Swapping side chains in a minibinder against SixA

The target is the putative phosphohistidine phosphatase SixA from Neisseriaceae.

Target sequence: MQLILWRHAQAEEGDNDLARPLTTKGHKQARKMARFLQGKLSGGYHVWISEAERSRQTAAYLQHPAKVQAALNPDAAAQQVAEWLCGIASDEMVVIVGHQPWLGDLCAWLFTQTWQNNVYWSVKKGAIWWFECAQPLGSAPAQLRLMMTPAEIECSVKP

Starting binder sequence: QSFYEELEEAFEDALEKGDFVAIIKLMNMVNPDDDDDDDEEKNRFYNYMARLLIQYQERMRQQQ

Folding the sequences together gives this model.
């Protein structure tokens, strides 16, 4: 499984957490990352998002069908997300737009095969962590293929 | 010796020892999750650390 963990871009503050939309900067971040991903994702892939508006708006820049999964919501636990991932069988590419802290906890587990305590795997807003995972998930350390942030992407740069 | 040179040494030492807790903490010190600034040096170093993680995994796989 090619697993692309994508943190939603910068979002507005608000009283209704699930309804918080992207900021102007967040829209730029998501657009840059989506263009980068589109250059890498040729062919069949799946996109999963949480119920949060900020995850939907982030993924929308891929211009690719996305499926909503409440198990990916901001209040999820990384262990439960890992169990859900084991239930989706795929040798294809899977893009997941999600939230801290469970994204970072999942990254740490994929890399180390252990659930880390009292540590925080930093995942920047709009960034991706791309793993190649053996099946079943967790049977071996996942191979880190790429990390990219919106700030490091060259967009619309003339040669 | 600059702050980032000291962090690089600490990160390489942690990788050599396989100290994942130290690795994760060092990553967080340089580029906090909610730090959205335009600090180019922090961003380059954060990306450099990620490349070192990839290299570490490749070496460990070759040893197994």
């Amino acid at each position: 499984m090619q697993l692309i963990l994508w943190r939603h871009a910068q979002a507005e503050e608000g009283d209704n957490d699930l309804a918080r939309p992207l900021t102007t900067k967040g829209h730029k971040q998501a657009r840059k990352m989506a263009r980068f991903l589109q250059g890498k994702l040729s062919g069949g892939y799946h996109v999963w998002i949480s119920e949060a508006e900020r995850s939907r708006q982030t993924a929308a820049y891929l211009q690719h069908p996305a499926k909503v999964q409440a198990a990916l919501n901001p209040d999820a636990a990384a262990q439960q997300v890992a169990e859900w991932l084991c239930g989706i069988a795929s040798d294809e590419m899977v893009v997941i737009v999600g939230h801290q802290p469970w994204l970072g906890d999942l990254c740490a587990w994929l890399f180390t095969q252990t659930w880390q305590n009292n540590v925080y795997w930093s995942v920047k807003k709009g960034a991706i962590w791309w793993f190649e995972c053996a099946q079943p998930l967790g049977s071996a350390p996942a191979q880190l293929r790429l990390m990219m942030t919106p700030a490091e992407i060259e967009c619309s740069v003339k040669p | 010796q600059s702050f980032y040179e000291e962090l690089e040494e600490a990160f390489e030492d942690a990788l050599e020892k396989g100290d994942f807790v130290a690795i994760i903490k060092l990553m967080n010190m340089v580029n906090p999750d909610d730090d959205d600034d335009d600090d180019e040096e922090k961003n380059r170093f954060y990306n450099y650390m990620a490349r070192l993680l990839i290299q570490y995994q490749e070496r460990m796989r070759q040893q197994q």

All structures and outcomes here are computed predictions that no measurement has verified.

Is the pair of binder swaps Ile54Tyr and Arg61Asn harmful or helpful?

Prediction: Harmful, apparently. Both positions lie in the binder's third helix. Ile54 rests against the target's Leu144, which the tyrosine only grazes, while Asn61 keeps the hydrogen bond that arginine makes to the target's Gln143. A branched aliphatic side chain may suit this spot better than a large ring, though the swaps are not tested apart. The starting binder remains the best design so far.

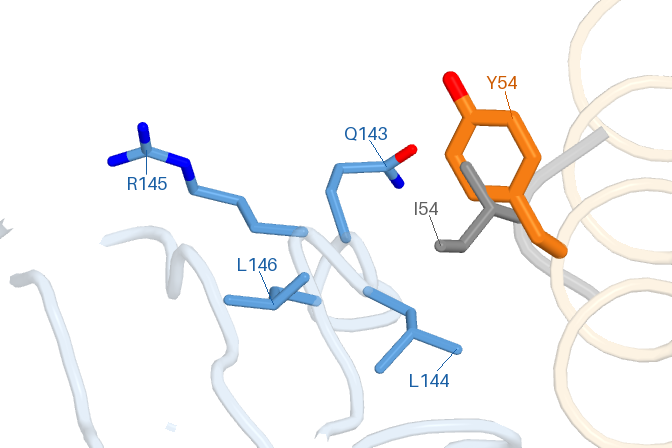
Ile54Tyr beside target residues Gln143, Leu144, Arg145 and Leu146, with the old side chain gray, the new one orange and the target's residues blue. Here and below, any dashes link polar atoms that lie close in one sampled model; the text follows the consensus of the predictions, so the two can differ.

What's the effect of Phe20Ser with Asp35Lys on binding?

Prediction: Negative. In the binder's second helix, Ser20 still meets the target's Phe111 and Thr112, but offers much less surface than phenylalanine. In the binder's loop, Asp35 brushes the target's Lys124, whereas Lys35 finds no lasting partner, and nearby Asp33 loses its salt bridge to the target's Arg7. Either the smaller side chain or a positive charge near a target lysine could be responsible. Neither swap is kept.

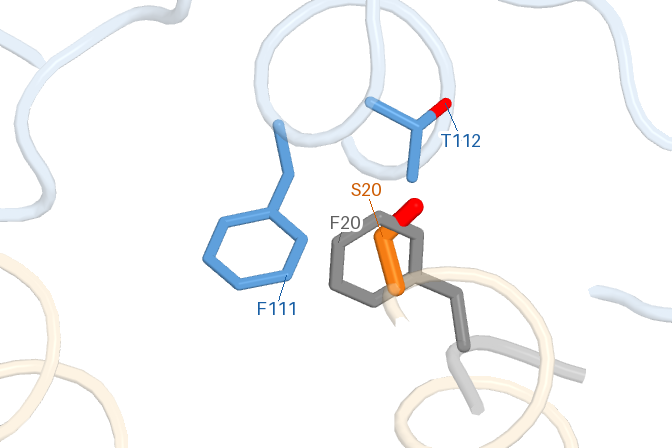
Phe20Ser beside the target's Phe111 and Thr112.

How do Met27Phe and Asp35Ala alter the way the binder recognises the target?

Prediction: Recognition improves. Phe27, in the binder's second helix, lies against the target's Trp121 and Trp129 as methionine does, and a rigid ring may suit those aromatic neighbours. In the loop, the binder's Ala35 and Pro32 now hydrogen-bond through their backbones to the target's Lys124. The credit cannot be divided between the swaps, and both are carried forward in the new best design so far.

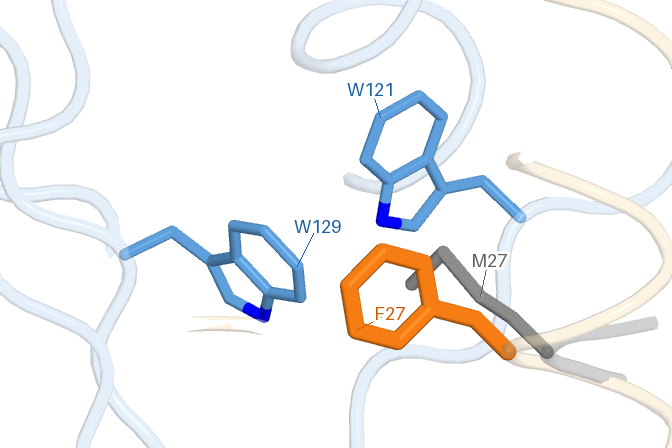
Met27Phe beside the target's Trp121 and Trp129.

Does Leu53Lys make the binder–target association less stable?

Prediction: Yes, association becomes far less stable. Leu53, in the binder's third helix, nestles against the target's Phe111 and Leu144. With lysine there, the binder cannot be placed reliably on the target, so there are no new contacts to read. The likely trouble is the cost of burying a charge among nonpolar side chains. Leucine stays.

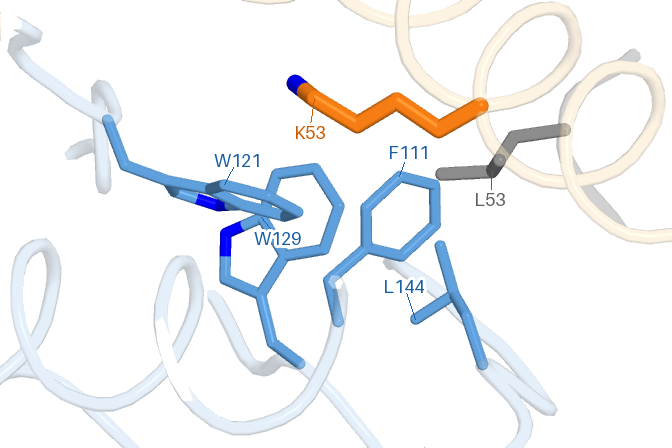
Leu53Lys with the target's Phe111, Trp121, Trp129 and Leu144.

Is Ile23Val together with Gln57Leu harmful or helpful?

Prediction: Harmful, it seems. Gln57, in the binder's third helix, hydrogen-bonds to the backbone of the target's Ala142 and Leu144. Leucine has no polar group for that job and leans on the target's Phe111 instead. In the second helix, binder position 23 goes from no stable contact to a glancing one with the target's Trp121. The lost hydrogen bonds look the likelier cause, though this variant cannot prove it. Both swaps are dropped.

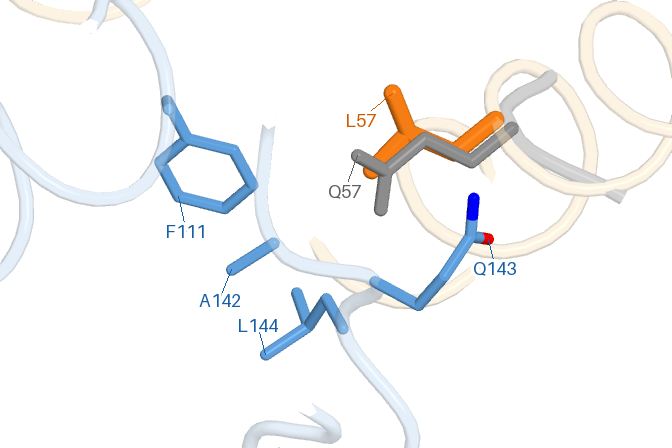
Gln57Leu beside the target's Phe111, Ala142, Gln143 and Leu144.

What's the effect of Asn31Glu with Asn43Tyr on binding?

Prediction: Strongly negative. The binder's loop residue Asn31 hydrogen-bonds to the target's Lys124 and, through its own backbone, to Ser122; glutamate merely rests against that serine. In the third helix, the binder's Asn43 hydrogen-bonds to the target's Thr149 and Glu152, whereas tyrosine only lies against Thr149 and Ala151. The binder's Asp33 loses hydrogen bonds too. Short amides may fit these polar sites better than longer side chains, and both asparagines stay.

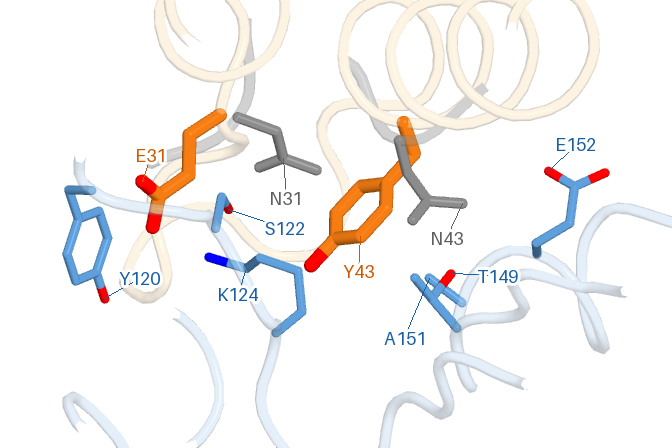
Asn43Tyr and Asn31Glu with target residues including Ser122, Lys124, Thr149 and Glu152.

How does Tyr46Phe alter the way the binder recognises the target?

Prediction: Recognition worsens. This swap in the third helix removes only a hydroxyl group. The ring still meets the target's Trp129 and Met147, but the hydrogen bond to the backbone of the target's Ser122 is gone, as is the packing against Ser122, Lys124 and Thr149. The hydroxyl probably helps to seat a ring at this partly polar site. Tyrosine is retained.

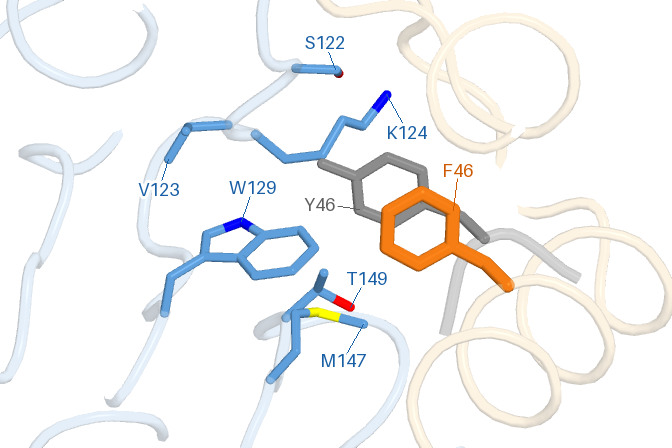
Tyr46Phe among target residues including Ser122, Lys124, Trp129 and Met147.

Does Gln57Met make the association less stable?

Prediction: Yes, it becomes less stable. Methionine lies against the target's Phe111 and Gln143, but cannot reproduce glutamine's hydrogen bonds to the backbone of the target's Ala142 and Leu144. Because this swap comes alone, it strengthens the inference from the leucine variant that nonpolar contact is a poor substitute for those bonds. The binder keeps Gln57.

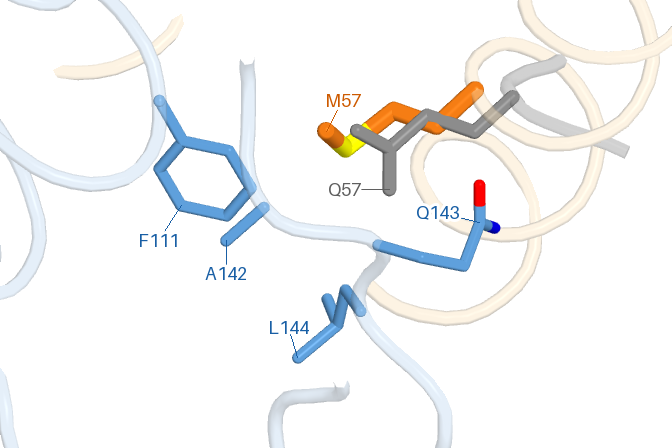
Gln57Met beside the target's Phe111, Ala142, Gln143 and Leu144.

Is Ala35Glu combined with Tyr46Gln harmful or helpful?

Prediction: Neither, apparently. Of the tyrosine's target contacts, glutamine keeps only Met147. In the loop, the binder's Glu35 trades a backbone hydrogen bond to the target's Lys124 for a salt bridge with neighbouring Lys125. The new charge pair may offset the missing ring, or glutamine may simply be tolerated; the paired swaps leave this open. The best design so far is unchanged.

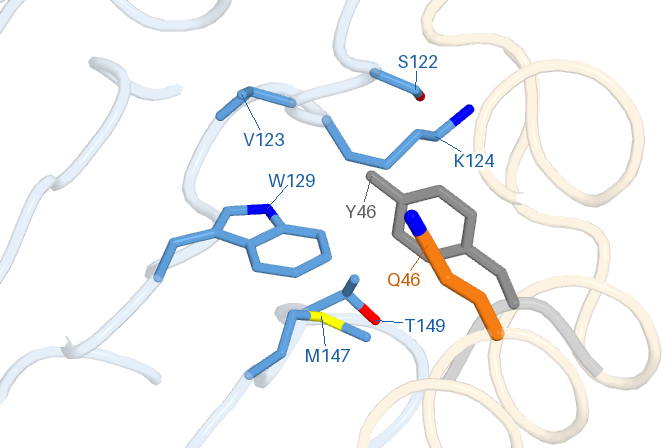
Tyr46Gln among target residues including Ser122, Trp129, Met147 and Thr149.

What's the effect of Ala35Tyr on binding to the target?

Prediction: Strongly negative. The backbone hydrogen bond from binder position 35 to the target's Lys124 disappears, and the tyrosine only skims the target's Glu13. The binder's Pro32 also lets go of that lysine, and its Asp33 loses hydrogen bonds to the target's Gln100 and Tyr120. A bulky ring appears to dislodge the loop, so alanine stays.

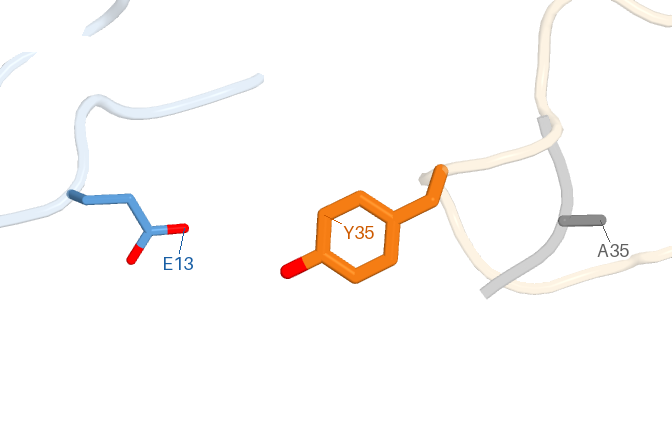
Ala35Tyr near the target's Glu13, with the old binder laid onto the new pose.

How do Arg44Trp and Tyr46Lys alter recognition of the target?

Prediction: Recognition worsens greatly. Both sit in the binder's third helix. Lys46 hydrogen-bonds to the target's Ser122 but gives up the ring's packing, including that against the target's Trp129 and Met147. Binder position 44 hardly reaches the target as either arginine or tryptophan, while the binder's Arg51 loses its salt bridge to the target's Glu152. Either swap could contribute, and neither is carried forward.

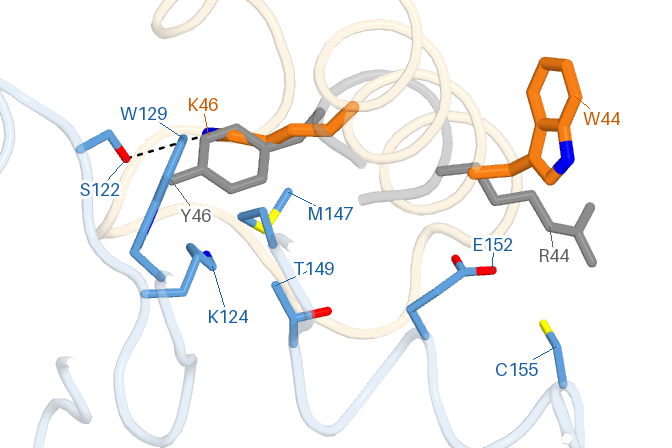
Tyr46Lys and Arg44Trp with target residues including Ser122, Trp129, Met147 and Glu152.

Does Phe20Lys make the binder–target association less stable?

Prediction: No, association becomes more stable. Lysine preserves the packing against the target's Phe111 and Thr112 and adds a hydrogen bond to the backbone of Phe111. The binder's Ile23 and Ile24 also settle against that phenylalanine. Lysine's long carbon chain probably supplies surface that serine lacks, while its tip offers a polar group. This variant becomes the best design so far.

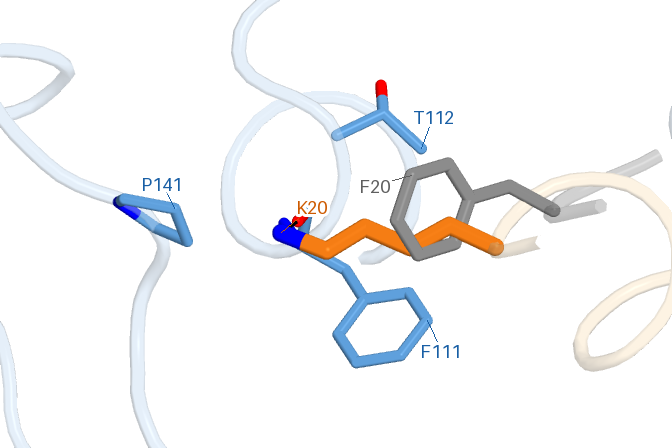
Phe20Lys beside the target's Phe111, Thr112 and Pro141.

Is Asn28Leu harmful or helpful?

Prediction: Very harmful, apparently. At this second-helix position, both side chains lie against the target's Tyr120, so the local contact does not explain the result. Elsewhere, the binder's Pro32, Asp33 and Asn47 lose hydrogen bonds to the target's Lys124, Tyr120 and Thr149, respectively. Perhaps the small polar residue helps position the loop that follows. Asparagine stays.

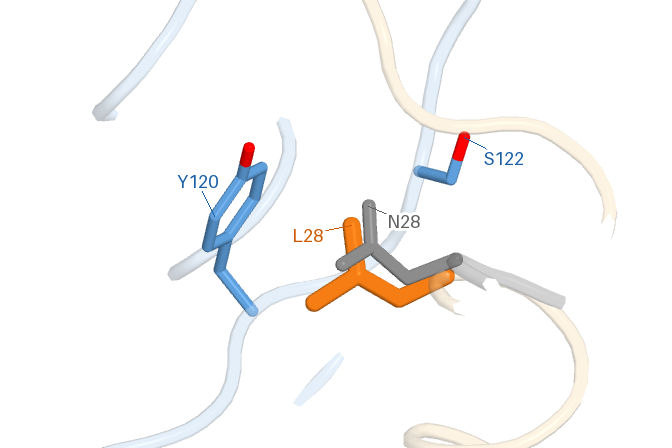
Asn28Leu beside the target's Tyr120 and Ser122.

What's the effect of Arg44Glu on binding?

Prediction: Strongly negative. The binder's Arg44 only brushes the target's Glu152 and Cys155, and glutamate makes no persistent contact, so the contacts do not account for so large a drop. Repulsion from the target's Glu152 is possible. The earlier tryptophan variant also fares badly, albeit with another swap, so the loss of arginine itself may matter. The swap is dropped.

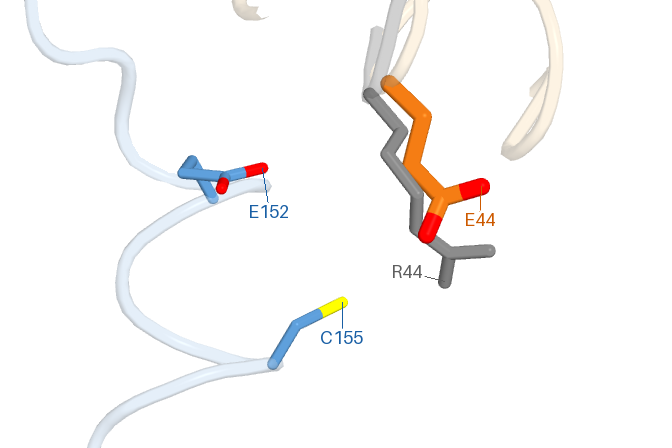
Arg44Glu near the target's Glu152 and Cys155.

How does Ile23Leu alter the way the binder recognises the target?

Prediction: Recognition worsens greatly. The binder's Ile23 rests on the target's Phe111, but leucine, with the same atoms branched differently, has no stable target contact. Farther off, the binder's loop loses bonds to the target's Arg7, Tyr120 and Lys124. Side-chain shape here may influence how the second helix and the loop sit. Isoleucine is retained.

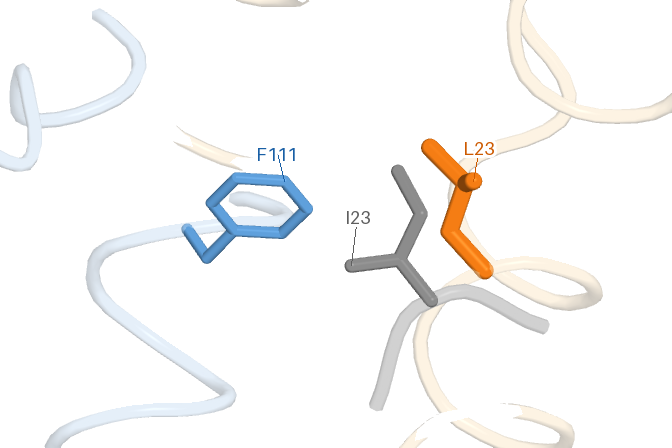
Ile23Leu beside the target's Phe111.

Do Leu26Val and Asp33Glu make the association less stable?

Prediction: Yes, far less stable. In the binder's loop, Glu33 keeps the salt bridge to the target's Arg7 and the hydrogen bonds to Gln100 and Tyr120, but loses those to Ser122 and the backbone of Val123. The binder's Asn31, Pro32 and Ala35 all lose hydrogen bonds to the target's Lys124, so the longer side chain may push the loop out of place. Position 26, in the binder's second helix, has no lasting target contact either way, although valine could disturb the helix. Neither swap is kept.

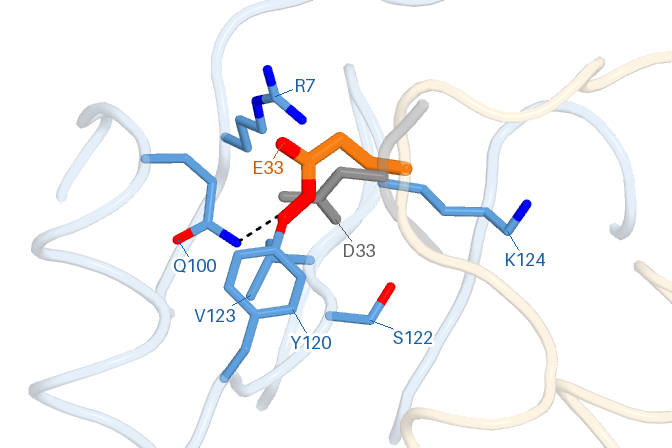
Asp33Glu among the target's Arg7, Gln100, Tyr120, Ser122, Val123 and Lys124.

The best design overall carries Phe20Lys, Met27Phe and Asp35Ala. It is predicted to be a far better binder than the starting design, and its interface is modelled with confidence.

Final binder sequence: QSFYEELEEAFEDALEKGDKVAIIKLFNMVNPDDADDDDEEKNRFYNYMARLLIQYQERMRQQQ

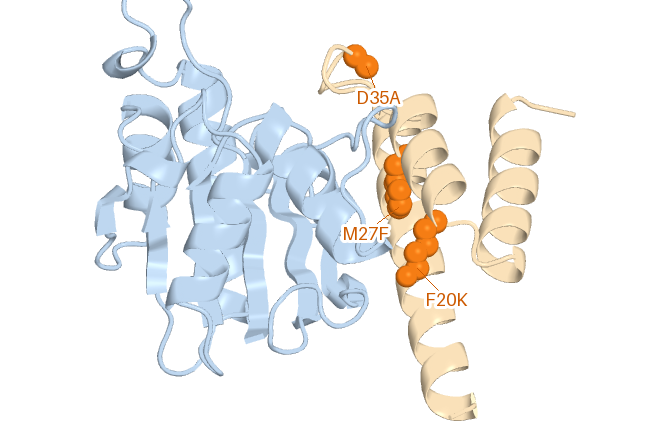
The whole final complex, with the target pale blue, the binder pale orange and the side chains that differ from the start as orange spheres.

What, then, does this target want from a binder? The predictions favour close nonpolar packing from the helices: binder residues Ile23, Ile24 and Leu53 against the target's Phe111, Leu53 and Ile54 against its Leu144, and Phe27 against its Trp129. Alongside these, they favour side chains that both pack and hydrogen-bond to the target's backbone, namely the binder's Lys20, Tyr46 and Gln57, although glutamine at 46 is tolerated when paired with glutamate at 35.

In the binder's loop, the predictions favour short side chains: Asp33 facing the target's Arg7, and Asn31 and the backbone of Ala35 engaging its Lys124. They also favour keeping the binder's Asn28 and Arg44, despite their modest contacts. They weigh against lysine at binder position 53, a bulky ring at 35, nonpolar replacements at 57 and an acid at 44, and even against swaps as conservative as Tyr46Phe and Ile23Leu.